The starting design is a minibinder of 67 residues, and its target is a DUF4019 domain-containing protein from Achromobacter. Nothing here is measured: the structures are modelled, and each effect on binding is a prediction made by scoring those modelled interfaces.

Target sequence: MQHTNLISRGVRAGLLGGAMLLAMPALAADPSLDGAVSAAKQWAAMSDNGASDKMWSASSDIMKKRVDKQGWSDYLGQLRNEVGRHSGREWLQVVRVTDPVDLPQGKYVNVIFHTQFSNMPATETVSMVAGKNRWVPMGYVVRKIASDGQPATP
Starting binder sequence: MEELTEKLIEQIKKDFGAEEVELVKSDSNPKKEKIEDDRYYYFKFYTENGEVEVFVKPSAVDIVLIL

Backbone model:
């Protein structure tokens, strides 16, 4: 079972299908693959450093409506206890969706990392929506990698 | 590789519900990754849920493609 139903709901749908729309102009915020990976790393690093308040403050309004600052802090604390400390993060996959049917028109992205945590290897998924000139984070999910290499659902 | 490409296409069709998956060559010129100095595959396709682009490293074949 995933921690905090609010966070898992926001990220579990791949946020690309269930998340939120920022109205146009997405054209100015169509960053490169490098830009998406970099933005996702910066936001995930706030979790590594225990900076849950900063992480929440940088998130989209839609994420803020789904979970308050304390709820986010509790979620990250429980997650950190389960997986331990980060020791390496390498991107594996980026999924970019344009004009998803279930969301208003715009660009959405999931960046997936293979990440070594002290307690287990895992995937980290950072979900973001295009803003004016940057990706705005809106979801963070960590999934344990099973012994066969497949990400596990808790 | 052709075998790996076929495996990735089949997995994408399964995970995203796509009928046709295009392997996009570097003609679309995806930017070089700062942390990436090796190859990745770039696929483009349409689903009921919109236009989808997937950028995936070969090392991900048995780990991801679930989203």
């Amino acid at each position: 079972m995933q921690h905090t139903n609010l966070i898992s709901r926001g990220v579990r749908a791949g946020l690309l299908g269930g998340a939120m729309l920022l109205a146009m102009p997405a054209l100015a915020a169509d960053p490169s693959l490098d830009g998406a990976v970099s933005a996702a790393k910066q936001w995930a690093a706030m979790s590594d450093n225990g900076a849950s308040d900063k992480m929440w403050s940088a998130s989209s309004d839609i994420m803020k409506k789904r979970v308050d600052k304390q709820g986010w802090s509790d979620y990250l604390g429980q997650l950190r206890n389960e997986v331990g400390r980060h020791s390496g993060r390498e991107w594996l996959q980026v999924v970019r969706v344009t004009d998803p049917v279930d969301l208003p028109q715009g660009k959405y992205v999931n960046v997936i990392f293979h990440t070594q945590f002290s307690n287990m290897p895992a995937t980290e998924t950072v979900s973001m929506v295009a803003g004016k000139n940057r990706w705005v984070p809106m979801g963070y999910v960590v999934r344990k990698i099973a012994s066969d290499g497949q990400p596990a659902t808790p | 590789m052709e075998e790996l490409t076929e495996k990735l296409i089949e997995q994408i069709k399964k995970d995203f519900g796509a009928e046709e998956v295009e392997l996009v060559k570097s003609d679309s010129n995806p930017k070089k990754e700062k942390i990436e100095d090796d190859r990745y595959y770039y696929f483009k396709f349409y689903t009921e849920n919109g236009e989808v682009e997937v950028f995936v490293k070969p090392s991900a074949v048995d780990i991801v493609l679930i989203l």

The binder's strand 3 lies along a target strand. Binder residues E51, F55 and K57 pair backbone to backbone with target T98, V94 and L92, and E53 pairs with R96 while its side chain forms a salt bridge to the same arginine. Between them, V52, V54 and V56 pack on V97, V95 and Q93. Around this core, the binder's I35 and Y40 reach target W91, and I63 in helix 2 rests on L92 and H114. Each trial alters the template, meaning the best design so far.

The first trial makes two changes, K25->A in strand 1 and I63->E in helix 2. Their predicted effect on binding is favorable, and both enter the template. K25 has no steady contact with the target, and neither does A25. At 63, isoleucine's packing on L92 and H114 gives way to a hydrogen bond from glutamate to H114, plausibly because a polar side chain can answer histidine in a way isoleucine cannot. The pose also shifts: the binder's E33 gains a salt bridge with R96, and K34 and E36 gain backbone hydrogen bonds to D34. The two changes are not separated.

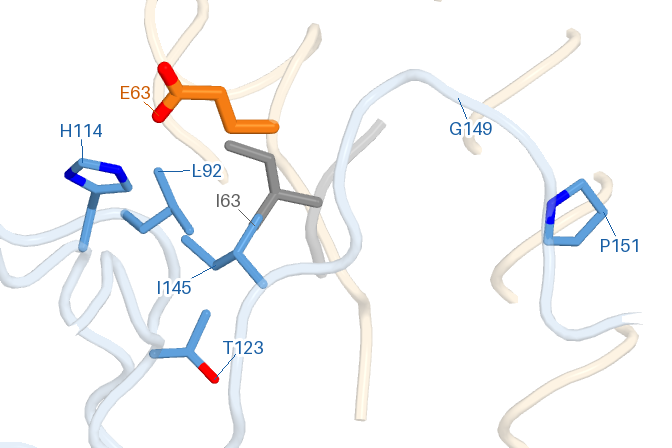
Close-up of I63->E near target L92 and H114, with the old side chain in gray, the new one in orange and the target's residues in blue. Dashes in these pictures mark polar contacts in a single prediction; a bond that most other predictions lack is treated as absent in the text.

Probably, F55->I, V56->N and K57->L, all in strand 3, leave the binder holding the target much less tightly. The template stays as it is. F55 packs on L33, V94 and R96, V56 packs on Q93, and K57 packs on W91 while forming a salt bridge with E90. With the three changes, the model finds no reliable placement, so no new contacts can be read. One likely factor is that leucine has no charge to offer E90.

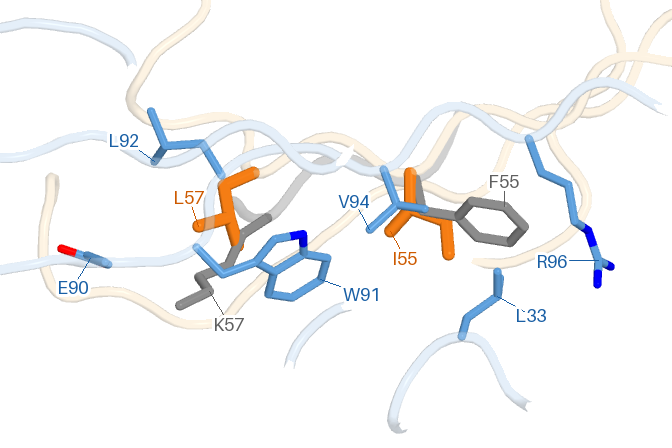
Close-up of F55->I and K57->L, with target L33, E90, W91, L92, V94 and R96.

The next trial tries F16->Y in helix 1, A18->V in the loop after it and G50->A in strand 3; binding to the target rises, per model. The template takes all three. Y16 only grazes V95, where F16 packs more fully, and residue 18 has no steady contact in either form. A50 lightly touches V97, T98, D99 and P100, a little more than glycine does. Meanwhile N49 loses its hydrogen bond to the backbone of V101. These contacts do not explain the gain.

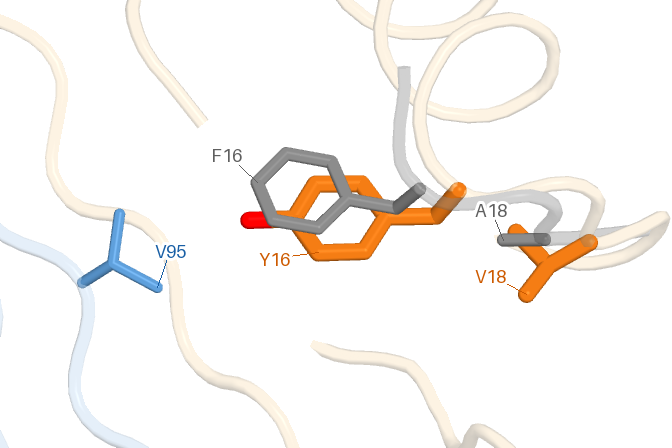
Close-up of F16->Y and A18->V, with target V95.

My guess is that Y16->Q, E51->N, E53->K and K57->L together weaken binding severely, and the template is kept. Three of the four sit in strand 3, where E51 pairs with T98, E53 grips R96 and K57 reaches E90 and W91. The model again gives no dependable pose. Charge offers a probable reason: lysine at 53 would face R96 with a like charge, and leucine at 57 cannot pair with E90.

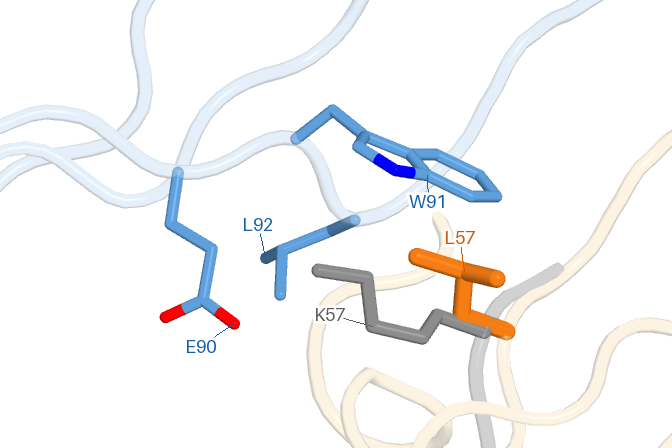
Close-up of K57->L laid onto the earlier design's pose, with target E90, W91 and L92.

The effect of E36->Q, D62->T, E63->D and L65->N on binding is predicted to be about neutral, so the template does not change. In the loop before strand 2, Q36 loses the salt bridge with K41 but makes hydrogen bonds to D34, S38 and K41 and still packs on V37 and W91. Glutamine's polarity may make up for its missing charge. In helix 2, D63 loses E63's packing on L92, N65 loses a light touch on Q93, and residue 62 has no steady contact either way.

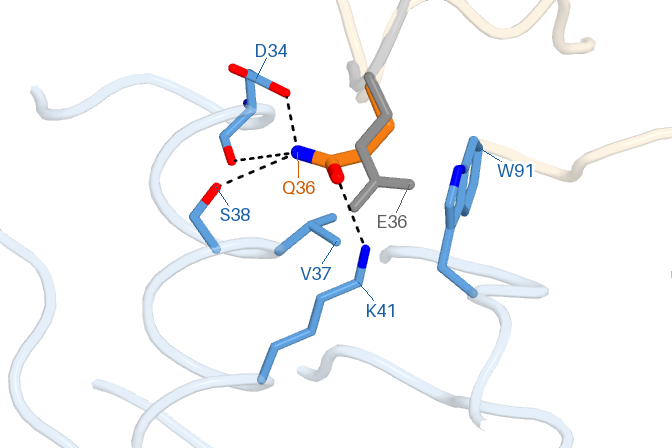
Close-up of E36->Q, with target D34, V37, S38, K41 and W91.

Probably, I35->G, V54->L, K57->E and E63->D leave the binder gripping the target far less tightly. None is carried forward. In the template, I35 packs on L33 and W91, V54 on Q93 and V95, and E63 on L92, while K57 forms its salt bridge with E90. The altered binder has no pose the model trusts. Glutamate at 57 would likely repel E90, though any of the four could contribute.

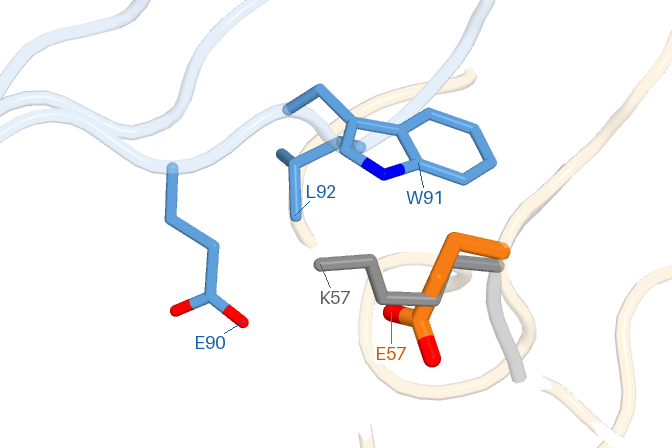
Close-up of K57->E laid onto the earlier design's pose, with target E90, W91 and L92.

The seventh trial tries D37->N in a loop and D62->E in helix 2; binding holds about steady, per model, and the template stays. Neither position has a steady target contact before or after, which probably explains the small effect. Elsewhere, K57 loses its hydrogen bond to the backbone of W91, E63 comes near the like-charged E90, and V64 packs on H114.

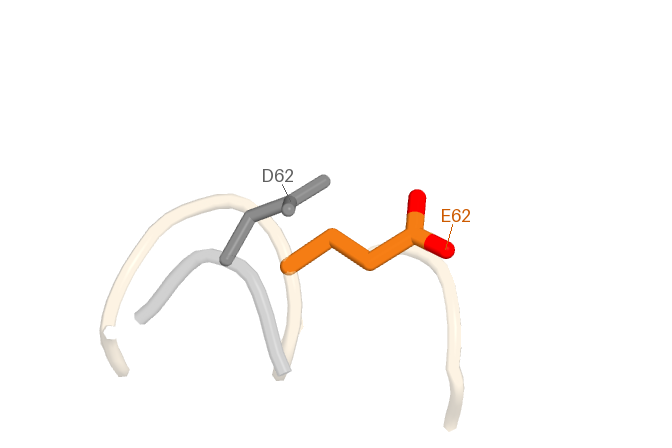
Close-up of D62->E, where no target residue is close enough to be drawn.

My guess is that I35->L, D38->Y, A50->L and L65->Y weaken binding by a wide margin; the template remains. L35 no longer packs on L33 and W91, and Y38 loses both the packing and the hydrogen bond that D38 makes with W91. L50 does gain packing on V97 and P100, while Y65 trades a brush with Q93 for one with Q150. In the shifted pose, K34 loses D34 and Y40 loses W91. The new contacts at 50 seem not to repay what is lost around W91.

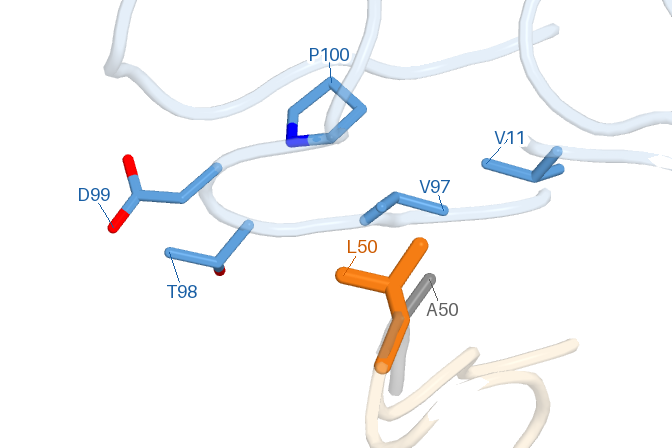
Close-up of A50->L, with the old binder laid onto the new pose and target V11, V97, T98, D99 and P100.

The effect of E33->Y and F55->A on binding is predicted to be detrimental, and the template is unchanged. E33, in a loop, packs on L33 and forms a salt bridge with R96; Y33 does neither. A55 keeps the backbone pairing with V94 but loses the packing on L33, V94 and R96, probably because its side chain is too small. New packing by I35 on V37 and by V64 on L92 does not offset this in the prediction.

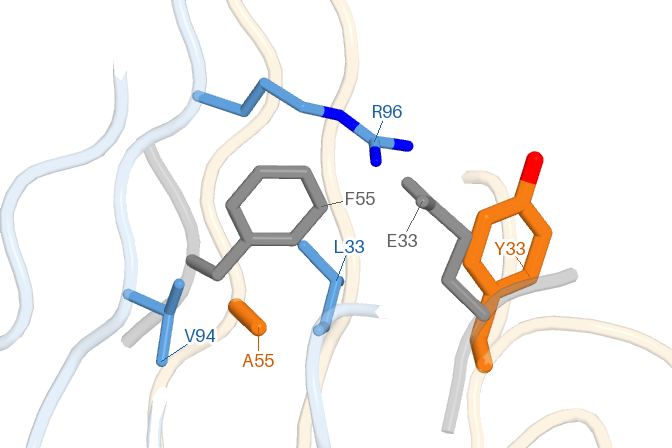
Close-up of F55->A and E33->Y, with target L33, V94 and R96.

Probably, D38->A, Y42->K and N49->G leave the binder holding the target less tightly, and the template stands. A38 loses the hydrogen bond and packing with W91, as alanine has no polar group in its side chain. K42, in strand 2, puts a positive charge near R96, where tyrosine makes only a light touch. G49 loses faint contacts with T98, D99 and V101. E33 also lets go of L33 and R96 as the pose shifts.

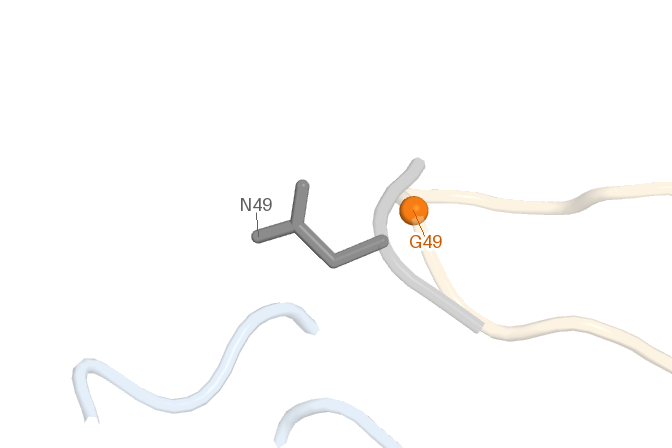
Close-up of N49->G, where no target residue is close enough to be drawn.

This trial tries I35->P, E48->Q, E53->A and L67->Q; binding to the target drops, per model, so the template is retained. P35 has no steady contact, in place of isoleucine's packing on L33 and W91. A53 still pairs with and packs on R96, but an uncharged side chain cannot keep the salt bridge. Q48 brushes V101, and Q67 swaps a light touch on Q93 for light touches on R9 and T123. E33 loses its own salt bridge with R96 too.

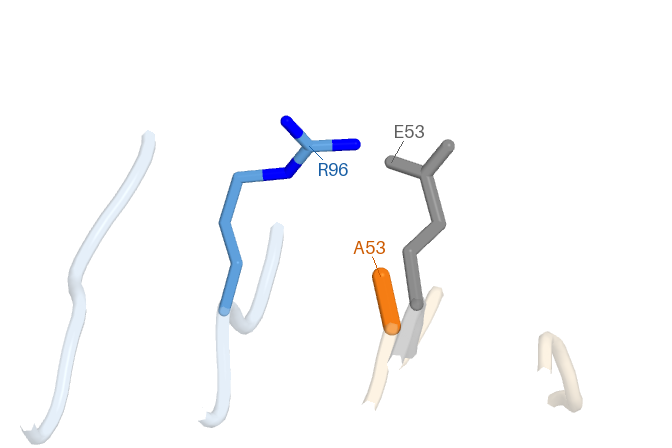
Close-up of E53->A, with the old binder laid onto the new pose and target R96.

My guess is that E48->D, in a loop, and V52->I, in strand 3, leave binding about unchanged, and the template does too. D48 brushes V101, which E48 does not reach. I52 packs on V97 just as V52 does, which fits one greasy side chain standing in for another. K34 gains a salt bridge with D34.

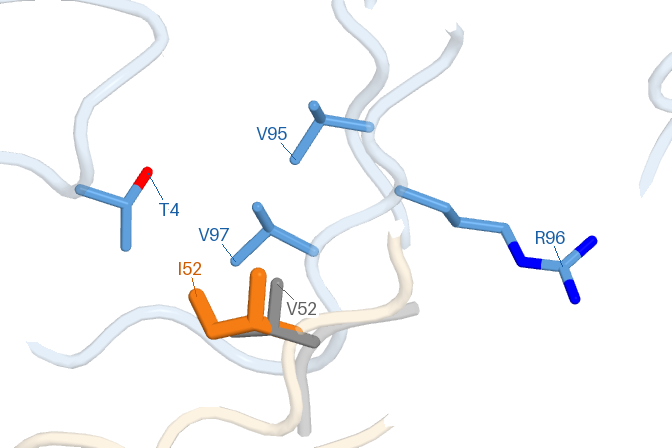
Close-up of V52->I, with target T4, V95, R96 and V97.

The effect of I35->A, D38->A, E48->L and V64->R on binding is predicted to be detrimental. The template is not altered. A35 and A38 both lose their hold on W91, and alanine is probably too small to replace isoleucine's packing. L48 gains packing on V101, and residue 64 has no steady contact in either form. Y40 gains L33, but E33 loses both L33 and R96.

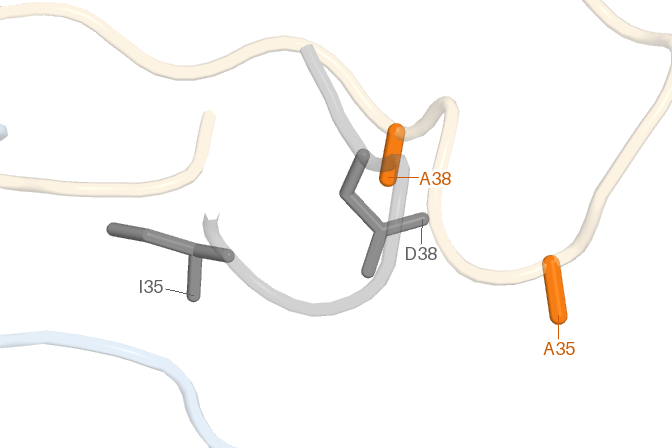
Close-up of I35->A and D38->A, with the old binder laid onto the new pose and no target residue close enough to be drawn.

Probably, E48->D and P58->A leave the binder holding the target more tightly, and both join the template. D48 now packs on V101, while residue 58, in the loop after strand 3, has no steady contact before or after. L67 gains packing on I145, yet Y40 loses W91 and K57 loses its hydrogen bond to that residue's backbone. With gains and losses mixed, the contacts do not settle the cause.

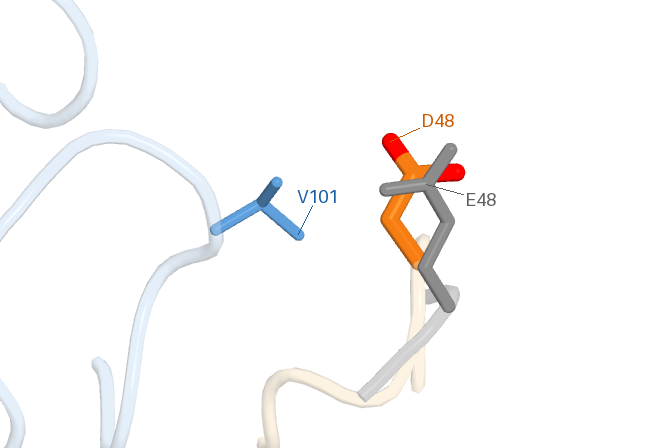
Close-up of E48->D, with target V101.

The fifteenth trial tries Y40->R, V52->G, I66->L and L67->E; binding to the target drops sharply, per model, and the template stays. R40 looks good locally, packing on L33 and W91 and forming a salt bridge with D34. But G52 barely touches V97, presumably for want of a side chain, L66 loses G149, and E67 loses I145. E33 also loses L33 and R96, and K34 its pairing with D34.

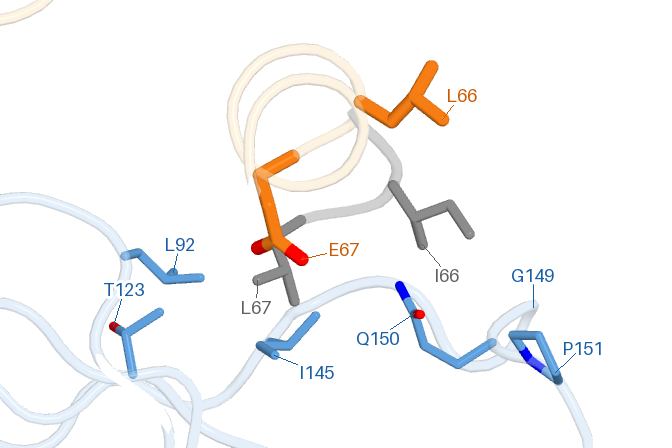
Close-up of L67->E and I66->L, with target L92, T123, I145, G149, Q150 and P151.

My guess is that L4->I, K31->S, T47->K and V56->I strengthen binding, and all four enter the template. Residues 4, 31 and 47 have no steady target contact in either form. I56 packs on Q93, as V56 does, and Y40 regains its packing on W91. The contacts change too little to show which change matters.

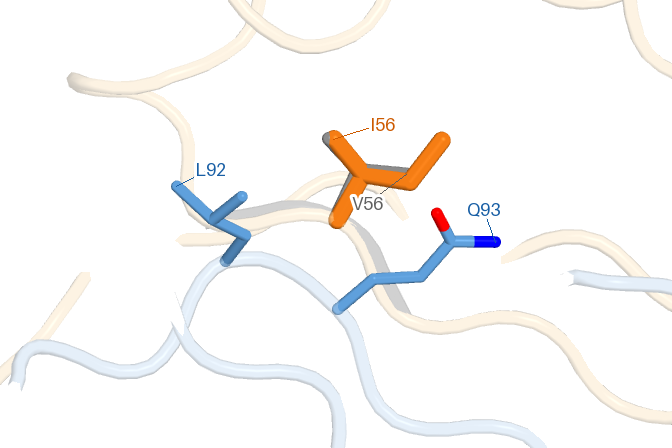
Close-up of V56->I, with target L92 and Q93.

The design from this last trial is the best overall, with predicted binding far better than the start's.

Final binder sequence: MEEITEKLIEQIKKDYGVEEVELVASDSNPSKEKIEDDRYYYFKFYKDNAEVEVFIKASAVDEVLIL

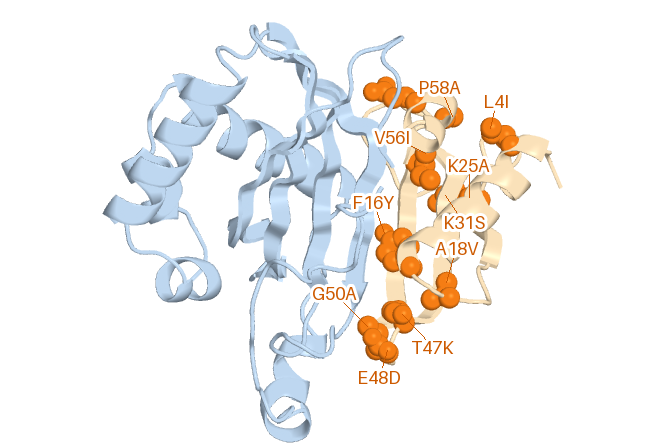
The whole final complex, with the target in pale blue, the binder in pale orange and the side chains that differ from the start as orange spheres.

The predictions favor a binder that pairs a strand with target residues 92 to 98 and places the right side chain at each step. Position 57 wants a positive charge for E90; both leucine and glutamate there appear only in trials that fare far worse. Position 53 wants a negative charge for R96, as does 33, where glutamate also packs on L33. Position 55 favors a large aromatic side chain against L33, V94 and R96, and 52 a branched greasy one, valine or isoleucine, against V97.

Around W91, the predictions favor isoleucine at 35 and aspartate at 38; every replacement tried at either accompanies a loss. At 63, glutamate can reach H114, and leucine at 67 can pack on I145. What to avoid is a like charge facing E90 or R96, and trading the contacts at W91 for new ones elsewhere. Most of these changes were tried in groups, so each lesson is a well-supported suspicion rather than an isolated effect.